Biochemist: The target is a regulatory protein from Streptococcus suis: MNHLIVREHNSLFKIMFQDIFYISTDQENPRILNIITSDHVYRKYGSLKDIEIEAFLTFTRCHRKFLVNLEKVLSIDKQNRKLIFKNKNIRSIECSRRNFKKVEQIWDSI

The starting minibinder is: QSSSSSRSIIIIKANLSIIYAIYASRSHSGHHHHDHEELEEAVKSILRSYFNENDDDDDDDEEFLEFIRLARQMFRLLQ

Modelled complex:
Amino acid sequence: MNHLIVREHNSLFKIMFQDIFYISTDQENPRILNIITSDHVYRKYGSLKDIEIEAFLTFTRCHRKFLVNLEKVLSIDKQNRKLIFKNKNIRSIECSRRNFKKVEQIWDSI
Amino acid sequence: QSSSSSRSIIIIKANLSIIYAIYASRSHSGHHHHDHEELEEAVKSILRSYFNENDDDDDDDEEFLEFIRLARQMFRLLQ
Repeated sequence: MNHLIVREHNSLFKIMFQDIFYISTDQENPRILNIITSDHVYRKYGSLKDIEIEAFLTFTRCHRKFLVNLEKVLSIDKQNRKLIFKNKNIRSIECSRRNFKKVEQIWDSI
Repeated sequence: QSSSSSRSIIIIKANLSIIYAIYASRSHSGHHHHDHEELEEAVKSILRSYFNENDDDDDDDEEFLEFIRLARQMFRLLQ
């Protein structure tokens, strides 16, 4: 499996994992996922847990709210526990304190 | 039991090691049949079992992230 399908109105969109920087839960509706790409934010119903299983080769759970594609991460800010993306237009995201060391280890081994 | 999460991780690591040994021996037999899809589905099945046994909030589990790191390393070694 290498993509997500997002339904908007009467259309289906195929979004390749390799084009996704991170996936987050929506702040106002936790059943909605925000899928961040370089040019658009897609929205779909779903759970991070299901994507974490189905796409375990691509996305890492760095925070309760985030699944991240660590191949898209340019640098890690250790002071603030932030992942900084290779695309400057993509907002950095935080790792949880508990996960940070393991996420850094995984990122270093890519 | 309160320690079931730790035991589940041990079982998952054991299953991953068994799966890795099976696919590595296929490469050793002189036929390079590499079925990423079959191996990937086996790992997903293991992950689903882990999450079914741990209904608690597992998003902060360092041991789970270590399992993911090992699973990805296994796929790199079988390429």

Where do they meet?

Structural biologist: The binder's second and third helices lie against a largely helical target surface, with hydrophobic Ile53, Phe56 and Leu57 near charged Glu54 and Lys102. All structures and binding changes here come from a computational model, not from measurement.

Biochemist: Might the binder variant L47F, E66R, F75Y be expected to bind more poorly?

Structural biologist: Yes, far more poorly, with no reliable pose. Leu47 originally touches target Ile53 and Phe56, Phe75 touches Phe56 and Leu57, and Glu66 pairs with target Lys102. Crowding or charge repulsion could be responsible.

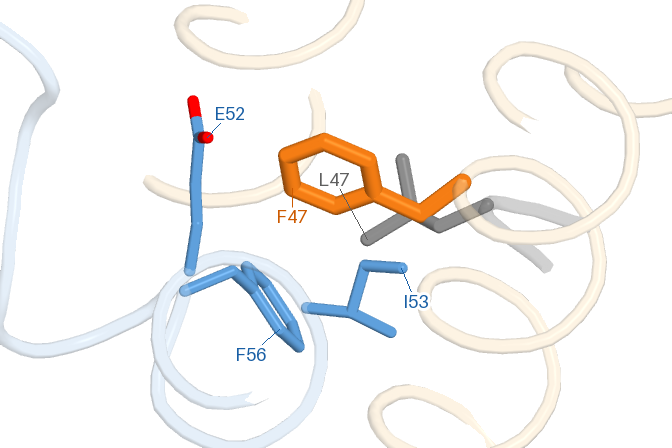
L47F near target Glu52, Ile53 and Phe56, with the old side chain gray, the new one orange and target residues blue. Throughout, dashed lines are the polar contacts of just the one model drawn; the text follows the consensus of the predictions, so the two can differ.

Biochemist: Compare V43I, R76F, L77A with the parent sequence: which should bind more tightly?

Structural biologist: The variant is predicted to, and becomes the parent sequence. In the second helix, Ile43 keeps valine's contact with target Phe56. In the third, Phe76 settles against target Leu57, whereas arginine only grazed Ser109 and Ile110. Position 77 makes no lasting contact either way. Extra hydrophobic burial may help, but no mutation is isolated.

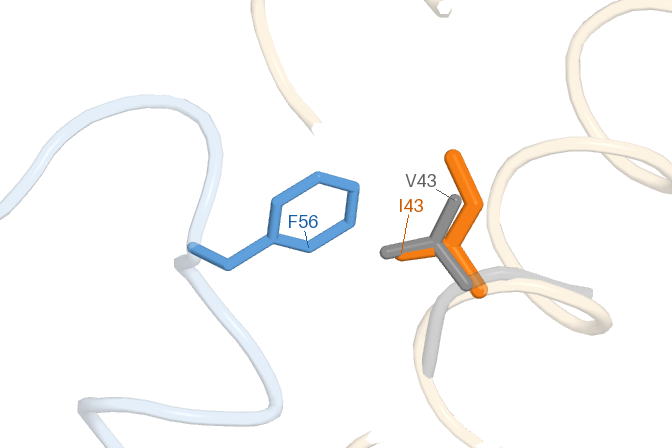
V43I beside target Phe56.

Biochemist: Would L47Q be a stronger or weaker candidate?

Structural biologist: Much weaker, the model suggests, with no dependable placement. Leucine nestles against target Ile53 and Phe56, where a polar amide is probably costly to bury.

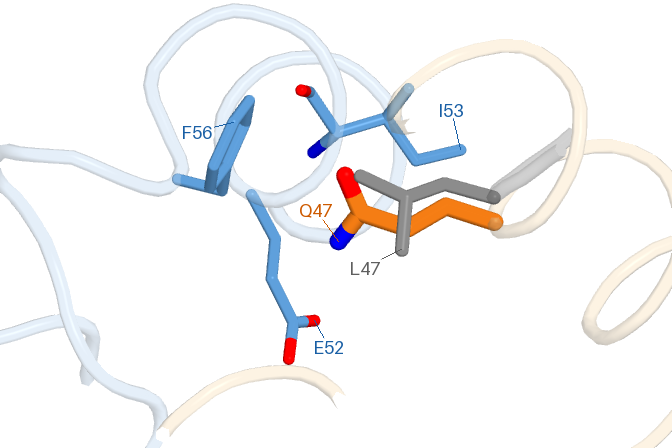
L47Q near target Glu52, Ile53 and Phe56.

Biochemist: Might F75Y alone be expected to bind more poorly?

Structural biologist: No, predicted binding is similar, so Phe75 stays. Either ring rests on target Leu57, and the hydroxyl seems tolerated.

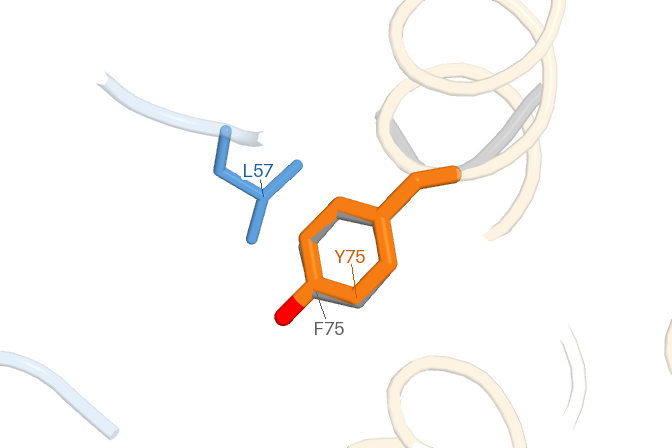
F75Y beside target Leu57.

Biochemist: Which should bind more tightly, E66Q or the parent sequence?

Structural biologist: The parent sequence, by prediction. Glutamine still touches target Lys102 but loses the salt bridge. Other contacts shift too, but the similar shapes of these side chains suggest that charge matters.

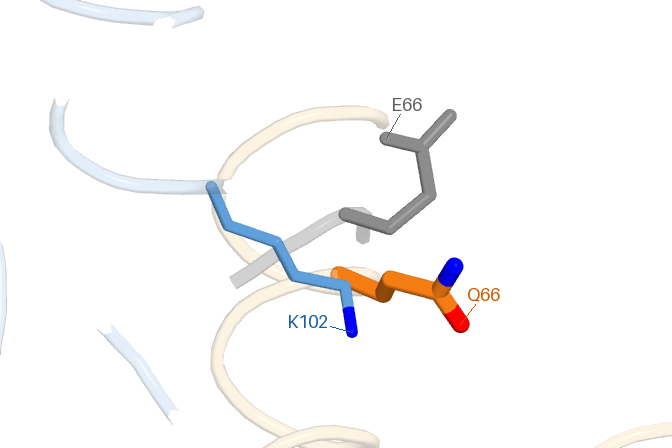
E66Q beside target Lys102.

Biochemist: Would D56Q, E62M, F64Y be stronger or weaker?

Structural biologist: Weaker, the model says. Binder loop position 56 makes no steady contact before or after. Met62 only skims target Arg98 and Lys102, where glutamate rested against Lys102, while Tyr64 adds a hydrogen bond to target Glu52. The cause is unclear, but a new hydrogen bond guarantees no gain.

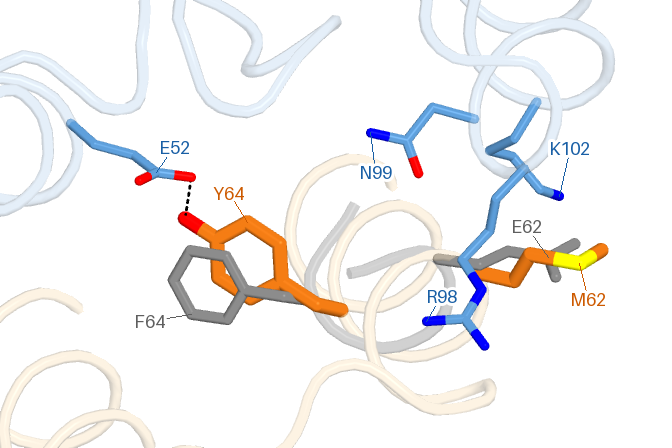
E62M and F64Y near target Glu52, Arg98, Asn99 and Lys102.

Biochemist: Might F64M be expected to weaken binding?

Structural biologist: No, it should be similar. Methionine hardly reaches target Glu52, which phenylalanine lies against, so that contact appears to contribute little.

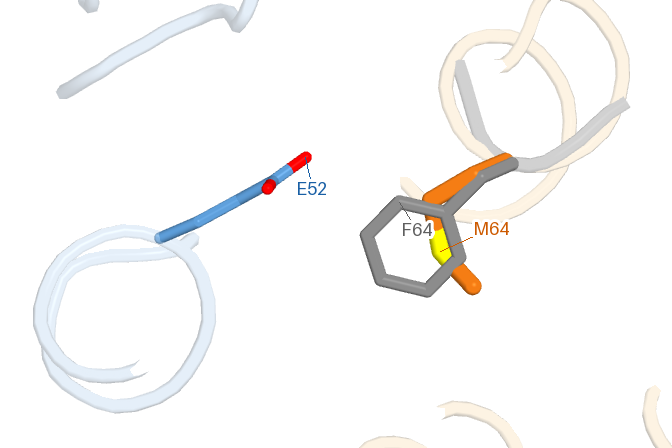
F64M beside target Glu52.

Biochemist: Compare R69N with the parent sequence: which is predicted to bind more tightly?

Structural biologist: Neither; they look equivalent. Asparagine keeps the contact with target Ile106 and removes a positive charge near target Lys102. Any relief may be offset as binder Leu65 loses touch with target Arg61, and binder Arg72 packs less against Phe56.

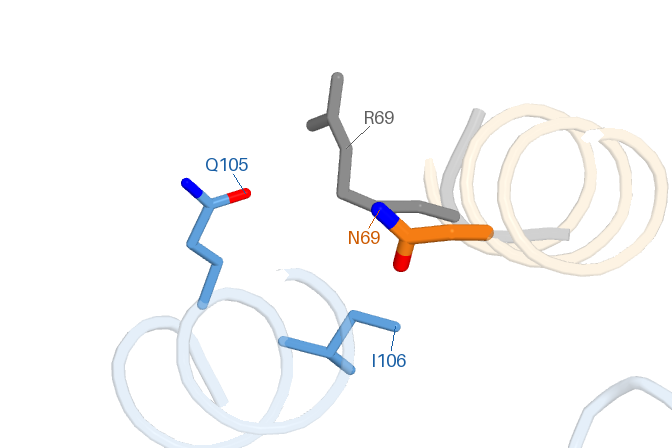
R69N near target Gln105 and Ile106.

Biochemist: Would L47Y, D59E, A71V make a stronger or weaker candidate?

Structural biologist: Far weaker in the prediction, and the pose becomes uncertain. Binder Leu47 and Ala71 both touch target Phe56, so larger replacements may crowd it; loop residue Asp59 has no steady partner. Their separate effects are unknown.

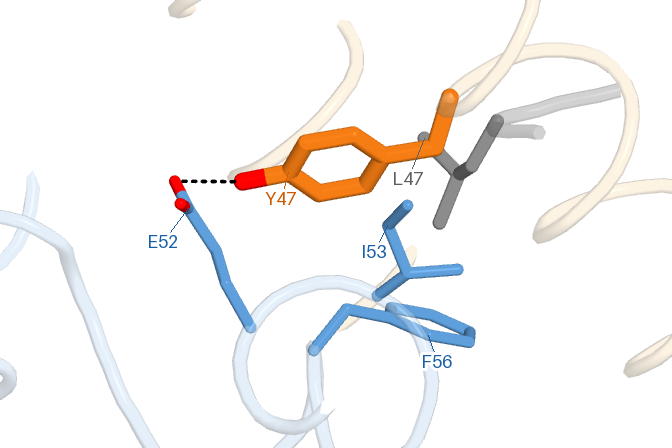
L47Y near target Glu52, Ile53 and Phe56.

Biochemist: Might F64E, L65V, E66N be expected to bind more poorly?

Structural biologist: Yes, much more poorly, without a convincing complex. These third-helix mutations could put an acid beside target Glu52, shorten a side chain that reaches target Arg61, Asn99 and Lys102, and remove the Lys102 salt bridge. Any might contribute.

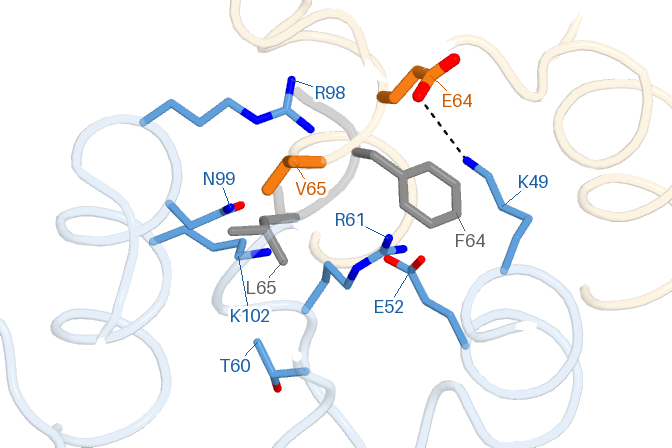
L65V and F64E near target Glu52, Arg61, Asn99 and Lys102.

Biochemist: Between E40R, D59E, E66D and the parent sequence, which should bind more tightly?

Structural biologist: Neither, according to the model. Arg40 keeps target Phe56 but loses Leu57, while Glu59 brushes target Arg64 and Arg98. Asp66 preserves the Lys102 salt bridge, consistent with either acid serving there.

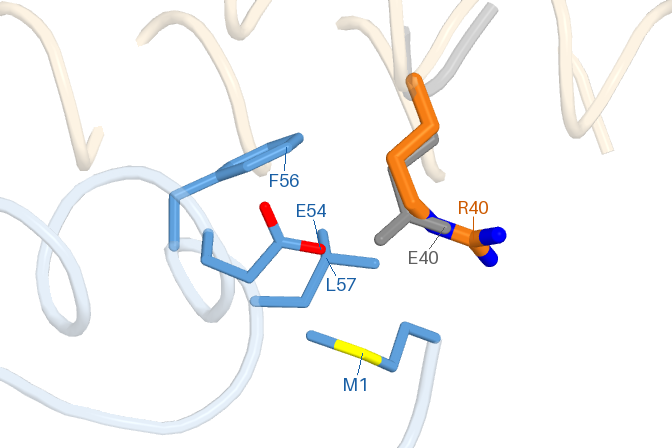
E40R near target Glu54, Phe56 and Leu57.

Biochemist: Would D61N be stronger or weaker?

Structural biologist: Neither; predicted binding is equivalent. Early in the third helix, aspartate's glancing contact with target Asn99 becomes a backbone hydrogen bond, without evident benefit.

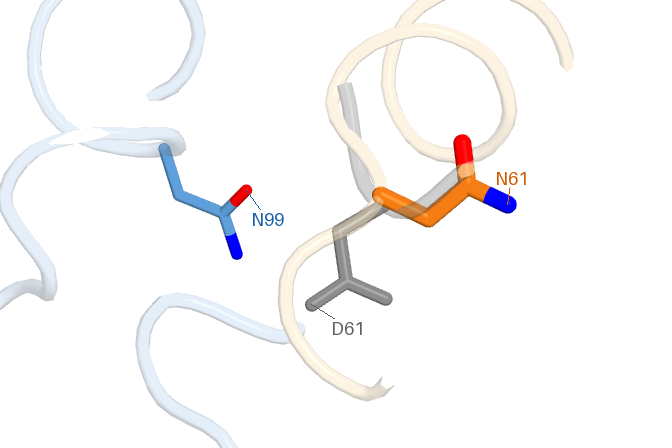
D61N beside target Asn99.

Biochemist: Might E62P, E66R, F75H be expected to bind more poorly?

Structural biologist: Yes, by a wide margin, and no trustworthy pose emerges. Both acids touching target Lys102 go, and a more polar ring replaces the one against target Leu57. Arginine could repel the lysine, and proline could disturb the helix.

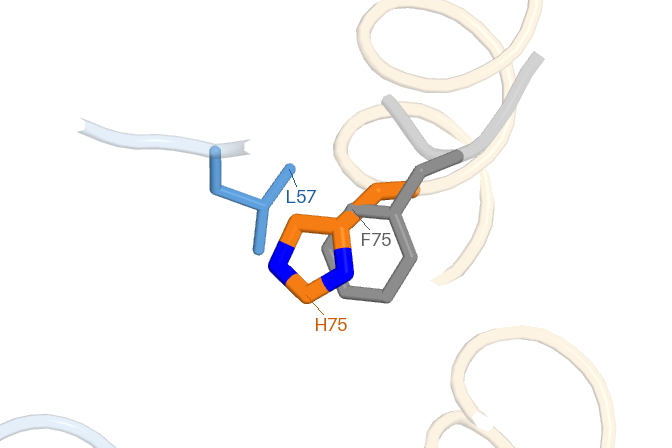
F75H beside target Leu57.

Biochemist: Compare E40P, R48N, F51E with the parent sequence: which should bind more tightly?

Structural biologist: The parent sequence is heavily favored; the model cannot place this variant with confidence. Originally, Glu40 touches target Phe56 and Leu57, Arg48 pairs with target Glu54, and Phe51 covers target Lys49 and Ile53. A distorted second helix, a lost salt bridge and an acid against Ile53 are all plausible causes.

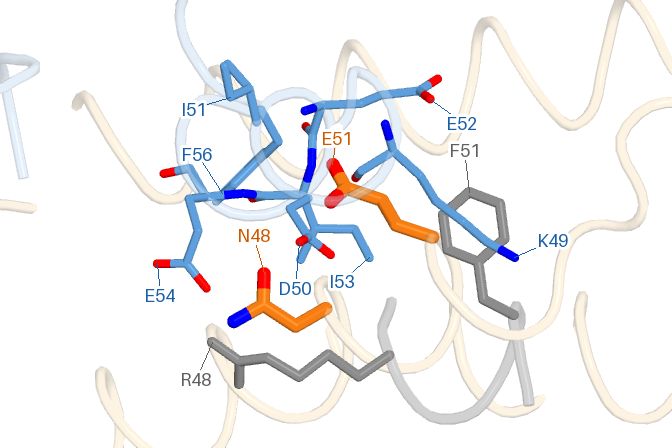
F51E and R48N, overlaid on the parent sequence's pose, near target Lys49, Ile53 and Glu54.

Biochemist: Would D59W, I68M, R72M be stronger or weaker?

Structural biologist: Much weaker, it is predicted, with no well-defined pose. Binder Arg72 hydrogen-bonds to target Thr60 and the backbone of Phe56 and Phe59, which methionine's side chain cannot reproduce. Asp59 and Ile68 make little contact, so losing arginine is the likeliest explanation, though it is not isolated.

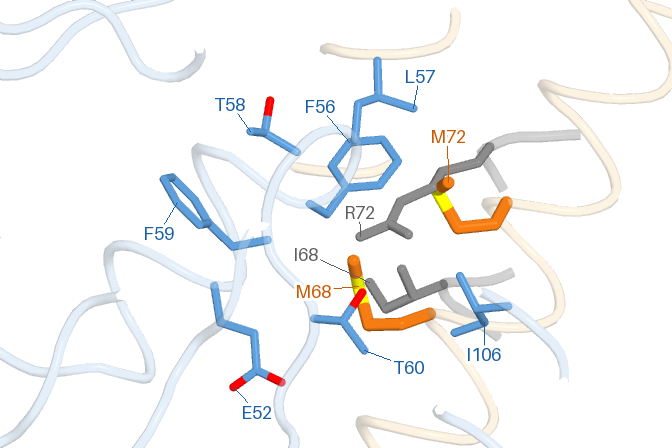
R72M and I68M near target Phe56, Leu57, Phe59 and Thr60.

Biochemist: Might D55N, D58N, E62S be expected to bind more poorly?

Structural biologist: No, binding should be similar. In the binder's loop, position 55 still lacks a steady contact and Asn58 now grazes target Lys49. Ser62 trades glutamate's packing against target Lys102 for faint contacts there and nearby. These acids appear dispensable.

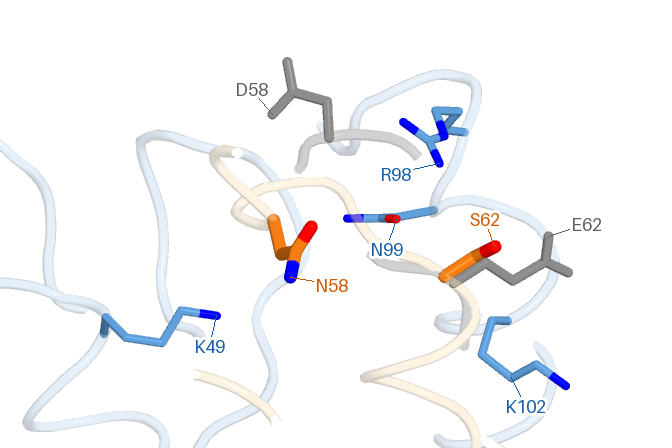
E62S and D58N near target Lys49, Arg98, Asn99 and Lys102.

Biochemist: Compare F51L with the parent sequence: which should bind more tightly?

Structural biologist: F51L is predicted to, and is carried forward. Leucine keeps the contacts with target Lys49 and Ile53, and neighboring binder Asn52 gains a hydrogen bond to Lys49. Perhaps the smaller hydrophobic side chain lets the second helix settle better.

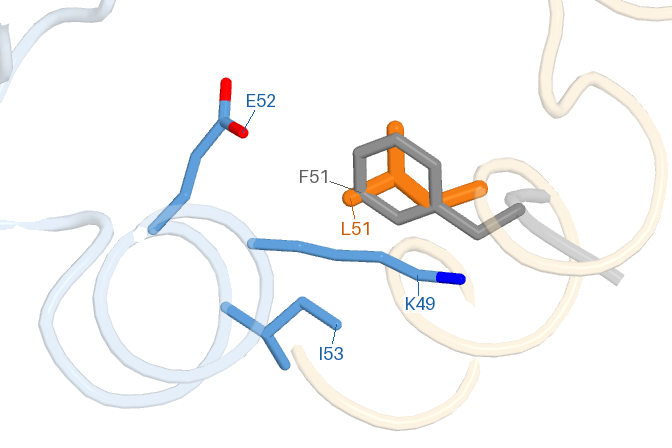
F51L near target Lys49, Glu52 and Ile53.

Biochemist: Which design comes out best overall?

Structural biologist: The one combining V43I, F51L, R76F and L77A, which has a confidently modelled interface and is predicted to bind far better than the start: QSSSSSRSIIIIKANLSIIYAIYASRSHSGHHHHDHEELEEAIKSILRSYLNENDDDDDDDEEFLEFIRLARQMFFALQ

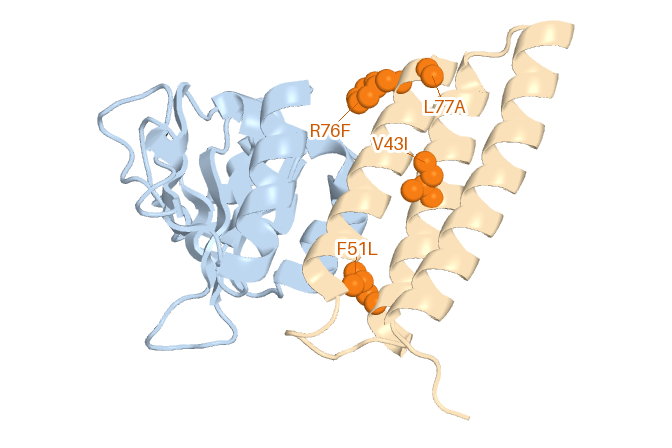
The final complex, with the target pale blue, the binder pale orange and side chains differing from the start as orange spheres.

Biochemist: What does this target want from a binder?

Structural biologist: The predictions favor hydrophobic cover for target Ile53, Phe56 and Leu57, supplied by binder Ile43, Leu47, Leu51, Phe75 and Phe76. Leucine is preferred at 47 and 51, while 75 also accepts tyrosine. Around that patch, they favor an acid at binder position 66 facing target Lys102. The best model also retains binder Lys44 and Arg48 paired with target Glu54, Leu65 against target Lys102, and Arg72's hydrogen bonds, though none is tested alone.

Avoid a polar side chain at binder position 47 or losing the negative charge at 66. On evidence from combined mutations only, be wary of aromatics at 47, acids at 51 or 64, methionine at 72 and prolines in the contacting helices. Extra peripheral hydrogen bonds do not reliably improve predicted binding.